Mutating a minibinder against a DinB-like protein

The target is a DinB-like domain-containing protein from Anaerolineales.

Target sequence: MTSIIENLLDALDSSRERLLVALDNLPDEALLAPNTVGSWSVADLLVQQTAWESELVTGLMRISQGKKPARLLAALENAEEYGRLRYEENKGRDLDRIFDDLPQVRMQVEEWLEEFSEKQLSQKGHFAWLKKRSLAELIAQLTYEHELRYLPQVEALAAKWQPPADDMTLSLTPRQNGQKEDEG

Starting binder sequence: GRKKLTLPFLLEFHRGNAELKKIKNEMRALGMPESFVKEAFYIGREIIMQGKAEEILKILKEIVEEKKQ

Folding the sequences together gives this model.
């Protein structure tokens, strides 16, 4: 029997593995291209992921102290506005910093997970401010479930990405398997 | 380009860290002292962050196998 902590850590690793594999197939210009998911780039999505996990880390720290995580709950109450503010705040952040932050914040989430008992993580309604949800469900929502929501779009981009060719200006009619003839 | 060099390291770190967590759990299941398990985990993660995951994971796996005897 695996514990709730082991299940959470496995889900975190599984989701992140898929994400990193997809990113490995994309050059910097593809990661930075706008309008990949709505108006956002892949890089913007990674910044958003790190921002939510940072909010979670702060919240877990307060919960471990026996306090209500008011900042995290306020962000959840208006998640669209939170996302817009983080987008404007972090616009233009370079990829080296994004890639540095991504694993570091995730490691903090994992470290804080080990500070909670099985009951604290799994029992629905253990924390009154979560109503009928468990802390594990909140953690999942802000981590791997958030990643999984946009992962198919990142994977689709990775599957279809073609950089601009140097010889794109040599012909106005692309070559294809078989023959191609201008009807014009 | 530059992103590919960064992402291969990030993926390598992710996979090394995942394996390190499994080794940590094995050490605990074998009854190794918690202070040793924590030190090995944090030292292991530092070495993985330096790009030496293969070396440190091999050493830690040997420690686990020796304890199983």
């Amino acid at each position: 029997m695996t514990s709730i902590i082991e299940n959470l850590l496995d889900a975190l690793d599984s989701s992140r593995e898929r994400l990193l594999v997809a990113l490995d197939n994309l050059p910097d210009e593809a990661l930075l291209a706008p309008n990949t998911v709505g108006s956002w780039s892949v890089a913007d999505l990674l910044v958003q992921q790190t921002a939510w996990e940072s909010e979670l880390v702060t919240g877990l720290m307060r919960i471990s102290q026996g306090k209500k995580p008011a900042r995290l709950l306020a962000a959840l109450e208006n998640a669209e506005e939170y996302g817009r503010l983080r987008y404007e705040e972090n616009k233009g952040r370079d990829l080296d910093r994004i890639f540095d932050d991504l694993p570091q914040v995730r490691m903090q989430v994992e470290e804080w997970l080990e500070e909670f008992s099985e009951k604290q993580l799994s029992q629905k309604g253990h924390f009154a401010w979560l109503k009928k949800r468990s802390l594990a469900e909140l953690i999942a929502q802000l981590t791997y479930e958030h990643e999984l929501r946009y992962l198919p779009q990142v994977e689709a981009l990775a599957a279809k990405w073609q950089p601009p060719a140097d010889d794109m200006t040599l012909s106005l009619t692309p070559r294809q398997n078989g023959q191609k003839e201008d009807e014009g | 380009g530059r992103k590919k060099l960064t992402l291969p390291f990030l993926l390598e770190f992710h996979r090394g860290n995942a394996e390190l967590k499994k080794i940590k759990n094995e050490m605990r299941a074998l009854g190794m002292p918690e202070s040793f398990v924590k030190e090995a985990f944090y030292i292991g993660r530092e070495i993985i962050m330096q790009g030496k995951a293969e070396e440190i994971l091999k050493i830690l796996k040997e420690i686990v196998e020796e304890k199983k005897q």

All structures and binding effects described here are computed, not measured.

Step 1. Ala18, in the binder's first helix, only grazes the target's Asp13. Does mutating Ala18 to Arg leave predicted affinity intact?

Prediction: Affinity actually increases, and this design becomes the incumbent, the best so far and the basis for further mutations. Arg18 rests on target Asp13, forms salt bridges with Asp10 and Glu17, and hydrogen bonds to Ser14. The longer side chain probably helps by reaching surface that alanine cannot.

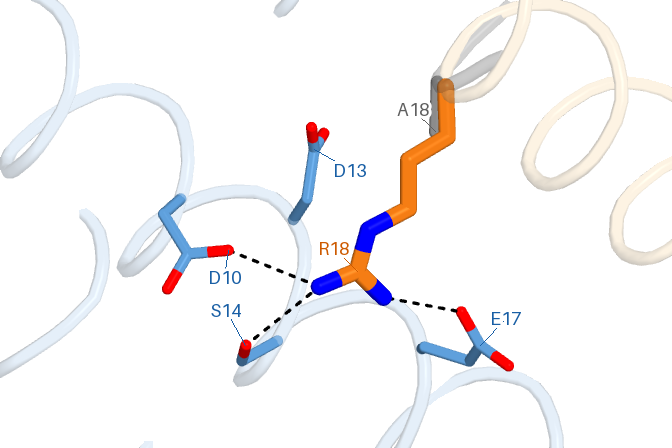
Ala18 to Arg, with the old side chain gray, the new one orange, and target Asp10, Asp13, Ser14 and Glu17 blue. In every panel, a dashed line is a polar contact in that particular model; the discussion ignores those that don't recur across predictions.

Step 2. Binder Lys21, in the same helix, forms salt bridges with target Asp13 and Glu110. What change in predicted affinity results from Lys21 to His?

Prediction: Affinity falls, so Lys21 stays. Histidine touches target Leu9 but makes only hydrogen bonds to the two acids. Being mostly neutral, it probably suits them less well.

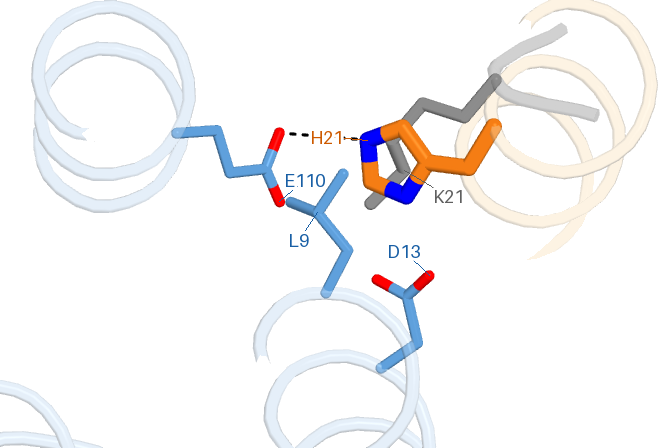
Lys21 to His, with target Leu9, Asp13 and Glu110.

Step 3. Would Lys21 to Arg, between those same target acids, be expected to make a weaker binder?

Prediction: Yes, a weaker binder, and the incumbent stands. Arginine keeps both salt bridges and adds contact with target Leu9, so the contacts do not explain the loss. Lysine's shape may matter as well as its charge.

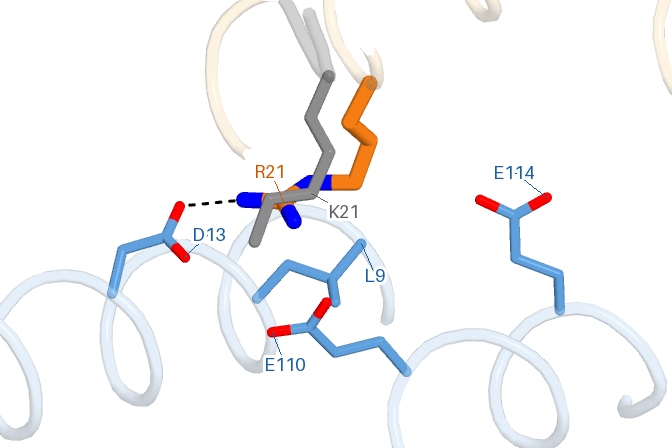
Lys21 to Arg, with target Leu9, Asp13, Glu110 and Glu114.

Step 4. Arg2, in the binder's opening loop, brushes target Asp100. Does Arg2 to His preserve predicted affinity?

Prediction: Yes, affinity is about the same, and the incumbent stays. His2 finds no lasting contact, but there was apparently little to lose.

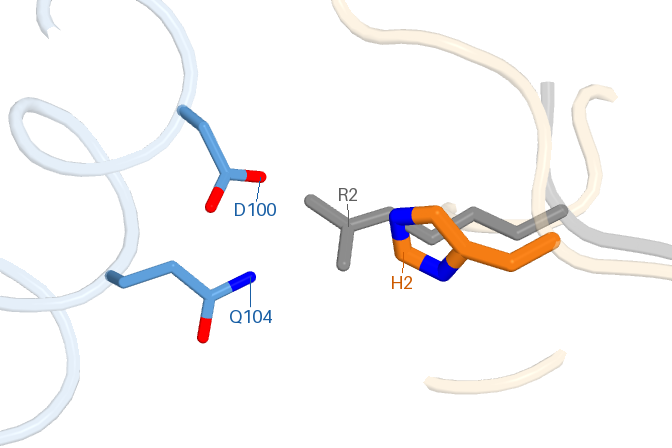
Arg2 to His, with target Asp100 and Gln104.

Step 5. Binder Leu5, in the loop, lies against target Asp100, and Arg18 holds the patch around target Asp13. Lys24 in the first helix pairs with target Glu114, while Met49 in the second skims target Gln104 and Met107. How does predicted affinity respond to Leu5 to His, Arg18 to Tyr, Lys24 to Tyr and Met49 to Val together?

Prediction: It falls sharply, and none is kept. Tyr18 retains only the packing on target Asp13, His5 makes glancing contacts, and Tyr24 and Val49 make no steady ones. Binder Arg28 also loses target Glu114. The lost salt bridges are a plausible cause, though no single mutation can be blamed.

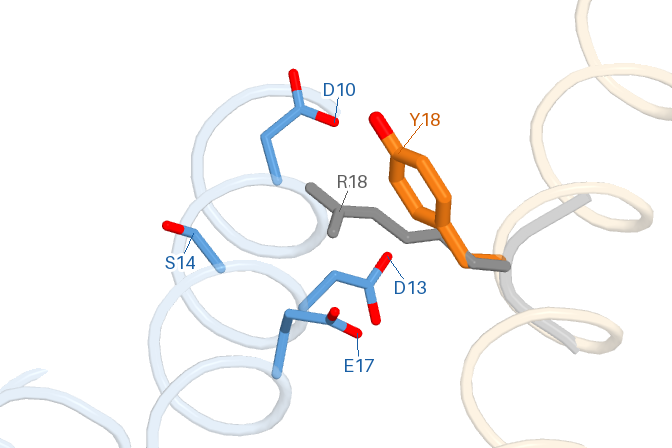
Arg18 to Tyr, with target Asp10, Asp13, Ser14 and Glu17.

Step 6. Binder Leu11, in the first helix, touches target Val21, and Tyr42, in the second, grazes target Glu111. Arg18 and Lys24 have their salt bridges. Would Leu11 to Ile, Arg18 to Glu, Lys24 to Pro and Tyr42 to Phe weaken modelled binding?

Prediction: Yes, greatly, so the incumbent remains. The binder docks differently, with Pro24 on target Glu6 and Phe42 on target Ile5, Leu9 and Glu114, while Ile11 and Glu18 have no stable partners. Proline may disturb the helix, but its effect cannot be separated from the others.

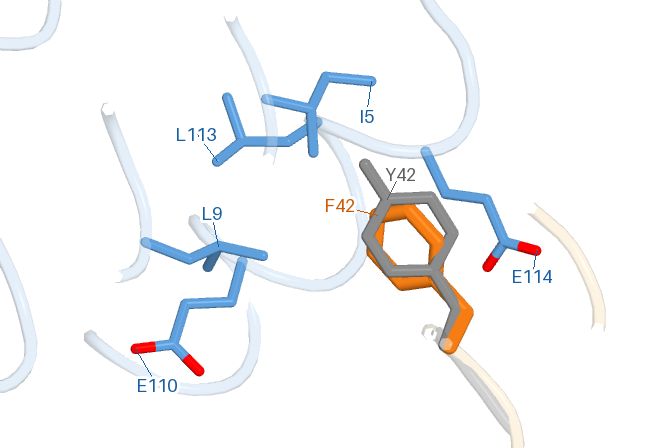
Tyr42 to Phe, with the old binder laid onto the new pose beside target Ile5, Leu9, Glu110, Leu113 and Glu114.

Step 7. Pro8, near the start of the binder's first helix, just reaches target Asp24. Does Pro8 to His leave predicted affinity intact?

Prediction: Yes, it is essentially intact, and Pro8 stays. Histidine meets Asp24 just as lightly, which suggests a peripheral position.

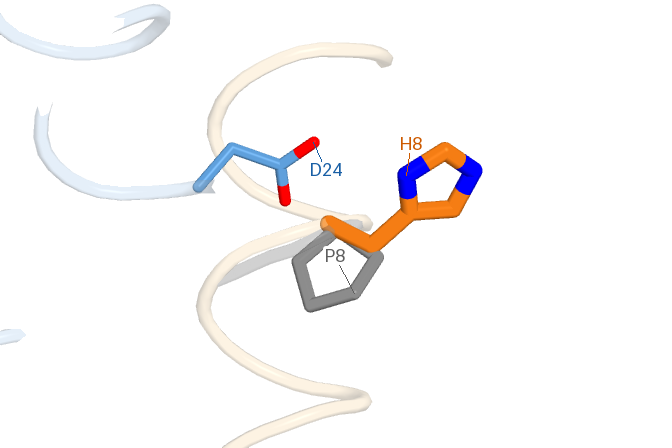
Pro8 to His, with target Asp24.

Step 8. Binder Lys3 in the loop and Asn25 in the first helix have no steady partners. Arg45, in the second helix, lies on target Met107 and pairs with Glu111. What happens to predicted affinity with Lys3 to Phe, Asn25 to Phe and Arg45 to Lys?

Prediction: It rises, and all three enter the incumbent. Phe25 settles against target Ile5, Glu6 and Leu9, Lys45 keeps only the salt bridge, and Phe3 remains unengaged. Covering that largely hydrophobic patch is the likeliest benefit, although Phe25 is not tested alone.

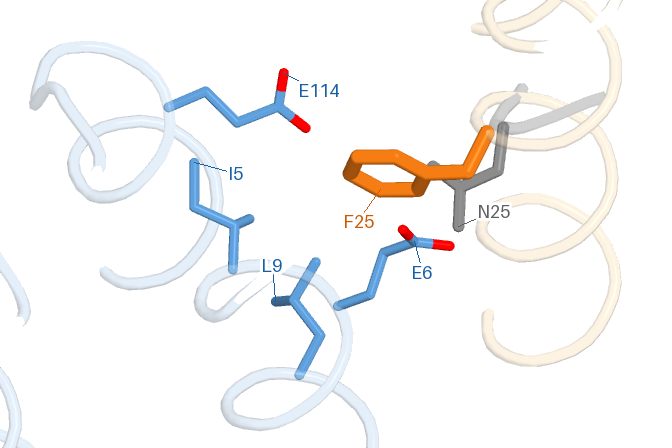
Asn25 to Phe, with target Ile5, Glu6, Leu9 and Glu114.

Step 9. In the binder's first helix, Leu7 rests on target Leu23 and Phe99, and Asn17 brushes target Met107. Tyr42 and the third helix's Lys58 have no lasting contact. Is a weaker binder expected from Leu7 to Lys, Asn17 to Tyr, Tyr42 to Glu and Lys58 to Arg?

Prediction: Not weaker but stronger, and all four are carried forward. Lys7 hydrogen bonds to the backbone of target Leu23, Asp24 and Leu26 while lying against Leu31 and Phe99. Tyr17 covers target Met107, Glu42 sits near the like charge of target Glu111, and Arg58 stays free. Lysine may be capping exposed carbonyls at the end of a target helix, but the tyrosine's packing could also contribute.

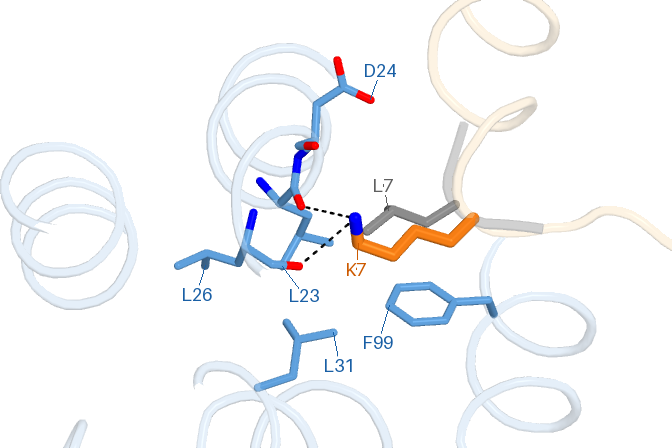
Leu7 to Lys, with target Leu23, Asp24, Leu26, Leu31 and Phe99.

Step 10. Binder Arg2 now pairs with target Asp100 and touches Gln104, while Lys7 holds the target backbone and Phe25 the hydrophobic patch. Does predicted affinity survive Arg2 to Thr, Lys7 to Leu and Phe25 to Lys?

Prediction: No, it drops, and the incumbent stands. Thr2 disengages, Leu7 rests on target Leu23 and Phe99 without hydrogen bonds, and Lys25 trades packing for a salt bridge to target Glu6. That bridge seems not to repay the combined losses.

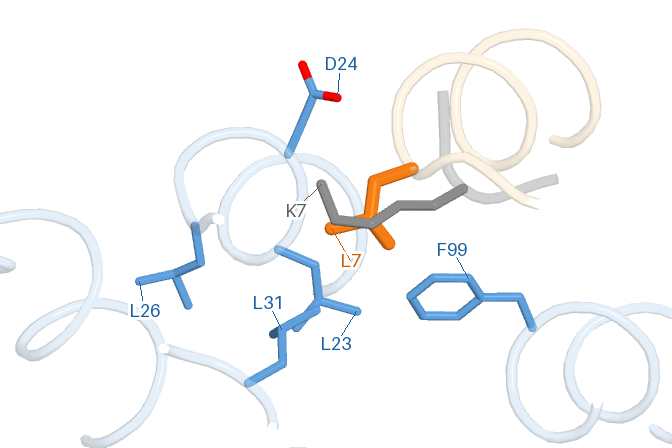
Lys7 to Leu, with target Leu23, Asp24, Leu26, Leu31 and Phe99.

Step 11. Arg15, in the binder's first helix, lies against target Glu17 in a salt bridge, and Lys7, Arg18 and Phe25 make the contacts already described. What change in predicted affinity follows Lys7 to Ser, Arg15 to Asn, Arg18 to Tyr and Phe25 to Asn?

Prediction: It falls steeply, and the set is dropped. The binder cannot be placed reliably, so its new contacts are unknown. Altering so many contact points along one helix probably removes too much support.

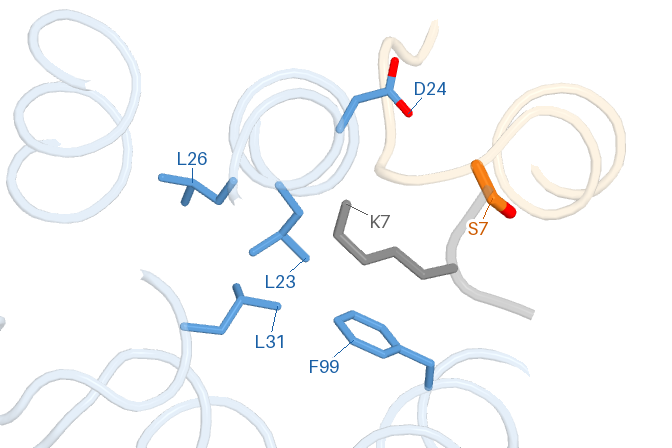
Lys7 to Ser, with the variant laid onto the earlier design's pose beside target Leu23, Asp24, Leu26, Leu31 and Phe99.

Step 12. Binder Arg18 still engages target Asp10, Asp13, Ser14 and Glu17. Would Arg18 to Glu alone weaken predicted binding?

Prediction: Not weaker, just about equivalent, and Arg18 stays. Glutamate still rests on target Asp13, despite facing like charges there and at Glu17. The contacts do not explain this tolerance, but it suggests that reach matters more than charge here, at least in this incumbent.

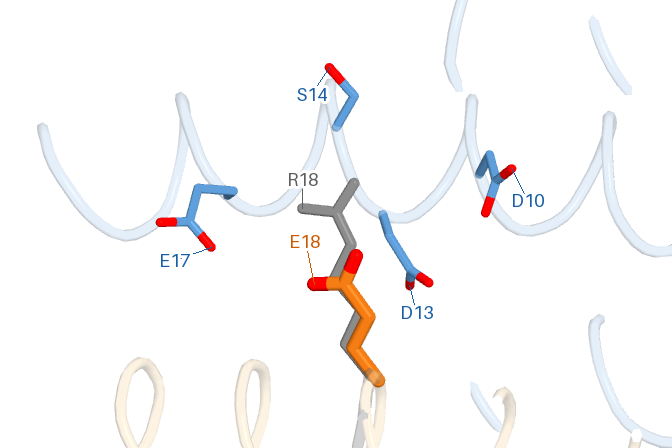
Arg18 to Glu, with target Asp10, Asp13, Ser14 and Glu17.

Step 13. Glu46, in the binder's second helix, has no stable target partner. Does Glu46 to Asp leave predicted affinity intact?

Prediction: Yes, about intact, and the incumbent is unchanged. Asp46 also lacks a partner, so the shortening probably goes unfelt at the interface.

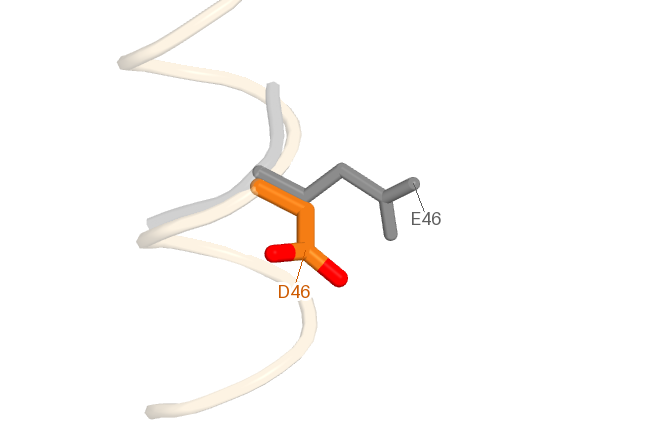
Glu46 to Asp, with no target residue close enough to be drawn.

Step 14. Binder Lys45 pairs with target Glu111. How does Lys45 to Tyr change predicted affinity?

Prediction: It holds roughly steady, and Lys45 stays. Tyrosine gives up the salt bridge and only skims target Gln104 and Met107. Binder Glu42 also ceases to crowd target Glu111, which may offset the loss.

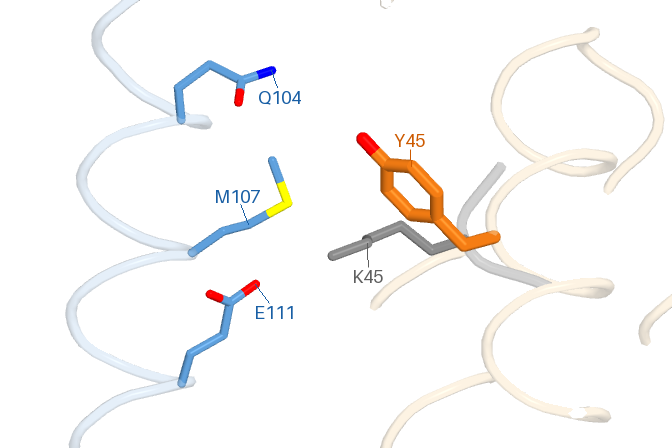
Lys45 to Tyr, with target Gln104, Met107 and Glu111.

Step 15. Binder Arg15 packs and pairs with target Glu17. Might Arg15 to Lys weaken modelled binding?

Prediction: No, it is about equivalent, and Arg15 remains. Lysine keeps the packing without the salt bridge, which therefore seems dispensable.

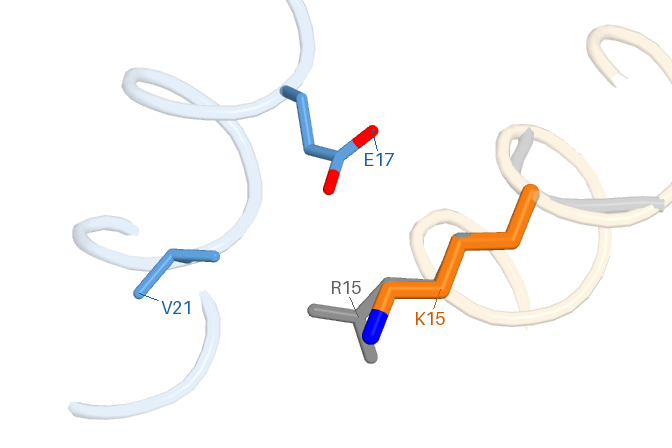
Arg15 to Lys, with target Glu17 and Val21.

Step 16. Binder Arg18 bridges target Asp10 and Glu17 and contacts Asp13 and Ser14. Does Arg18 to Lys preserve predicted affinity?

Prediction: Yes, it is much the same, and the incumbent stands. Lysine keeps target Asp13 and Glu17, suggesting that the bonds to Asp10 and Ser14 add little.

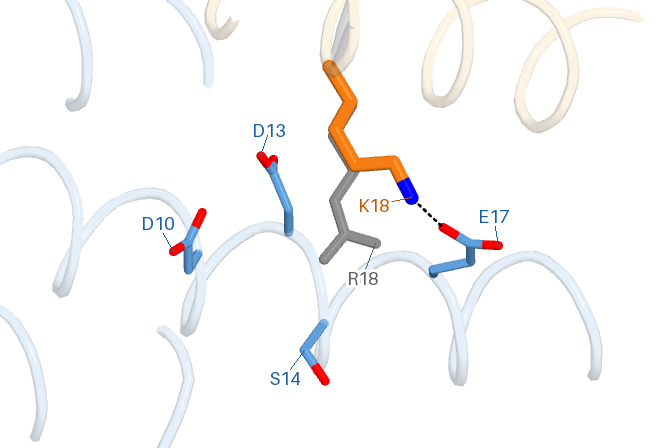
Arg18 to Lys, with target Asp10, Asp13, Ser14 and Glu17.

The best design is the incumbent from step 9, which also carries the mutations of steps 1 and 8. It is predicted to bind far better than the starting design, with a confidently modelled interface.

Final binder sequence: GRFKLTKPFLLEFHRGYRELKKIKFEMRALGMPESFVKEAFEIGKEIIMQGKAEEILRILKEIVEEKKQ

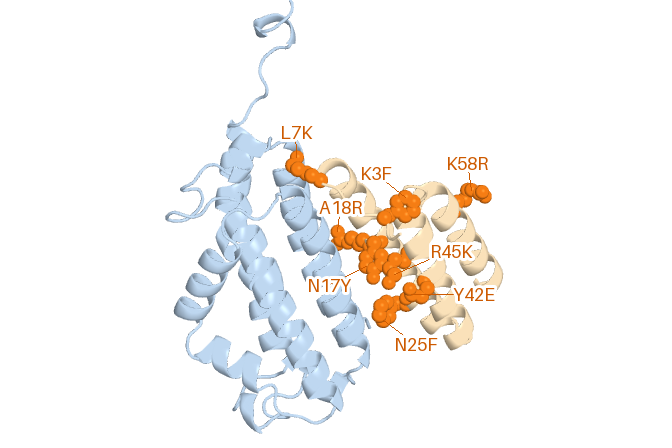
The final complex, with the target pale blue, the binder pale orange, and side chains that differ from the start as orange spheres.

The predictions favor a binder whose first helix covers the target's hydrophobic patches and meets the surrounding acids with basic side chains. Binder Leu10, Leu11 and Phe13 cover target Leu20, Val21, Phe99, Pro103 and Met107, and His14 hydrogen bonds to target Asp13 and Glu17, though none of these is tested alone. Mutations made in groups point to lysine at binder position 7 for the target backbone, and to aromatic rings at 17 and 25.

Single mutations favor lysine over histidine or arginine at 21, and a long polar side chain of either charge over alanine at 18. Positions 2, 8, 15, 45 and 46 tolerate the single replacements tried. The predictions argue against stripping several first-helix contacts at once and, less certainly, against putting proline at 24 or losing the salt bridges from binder Lys24 and Arg28 to target Glu114.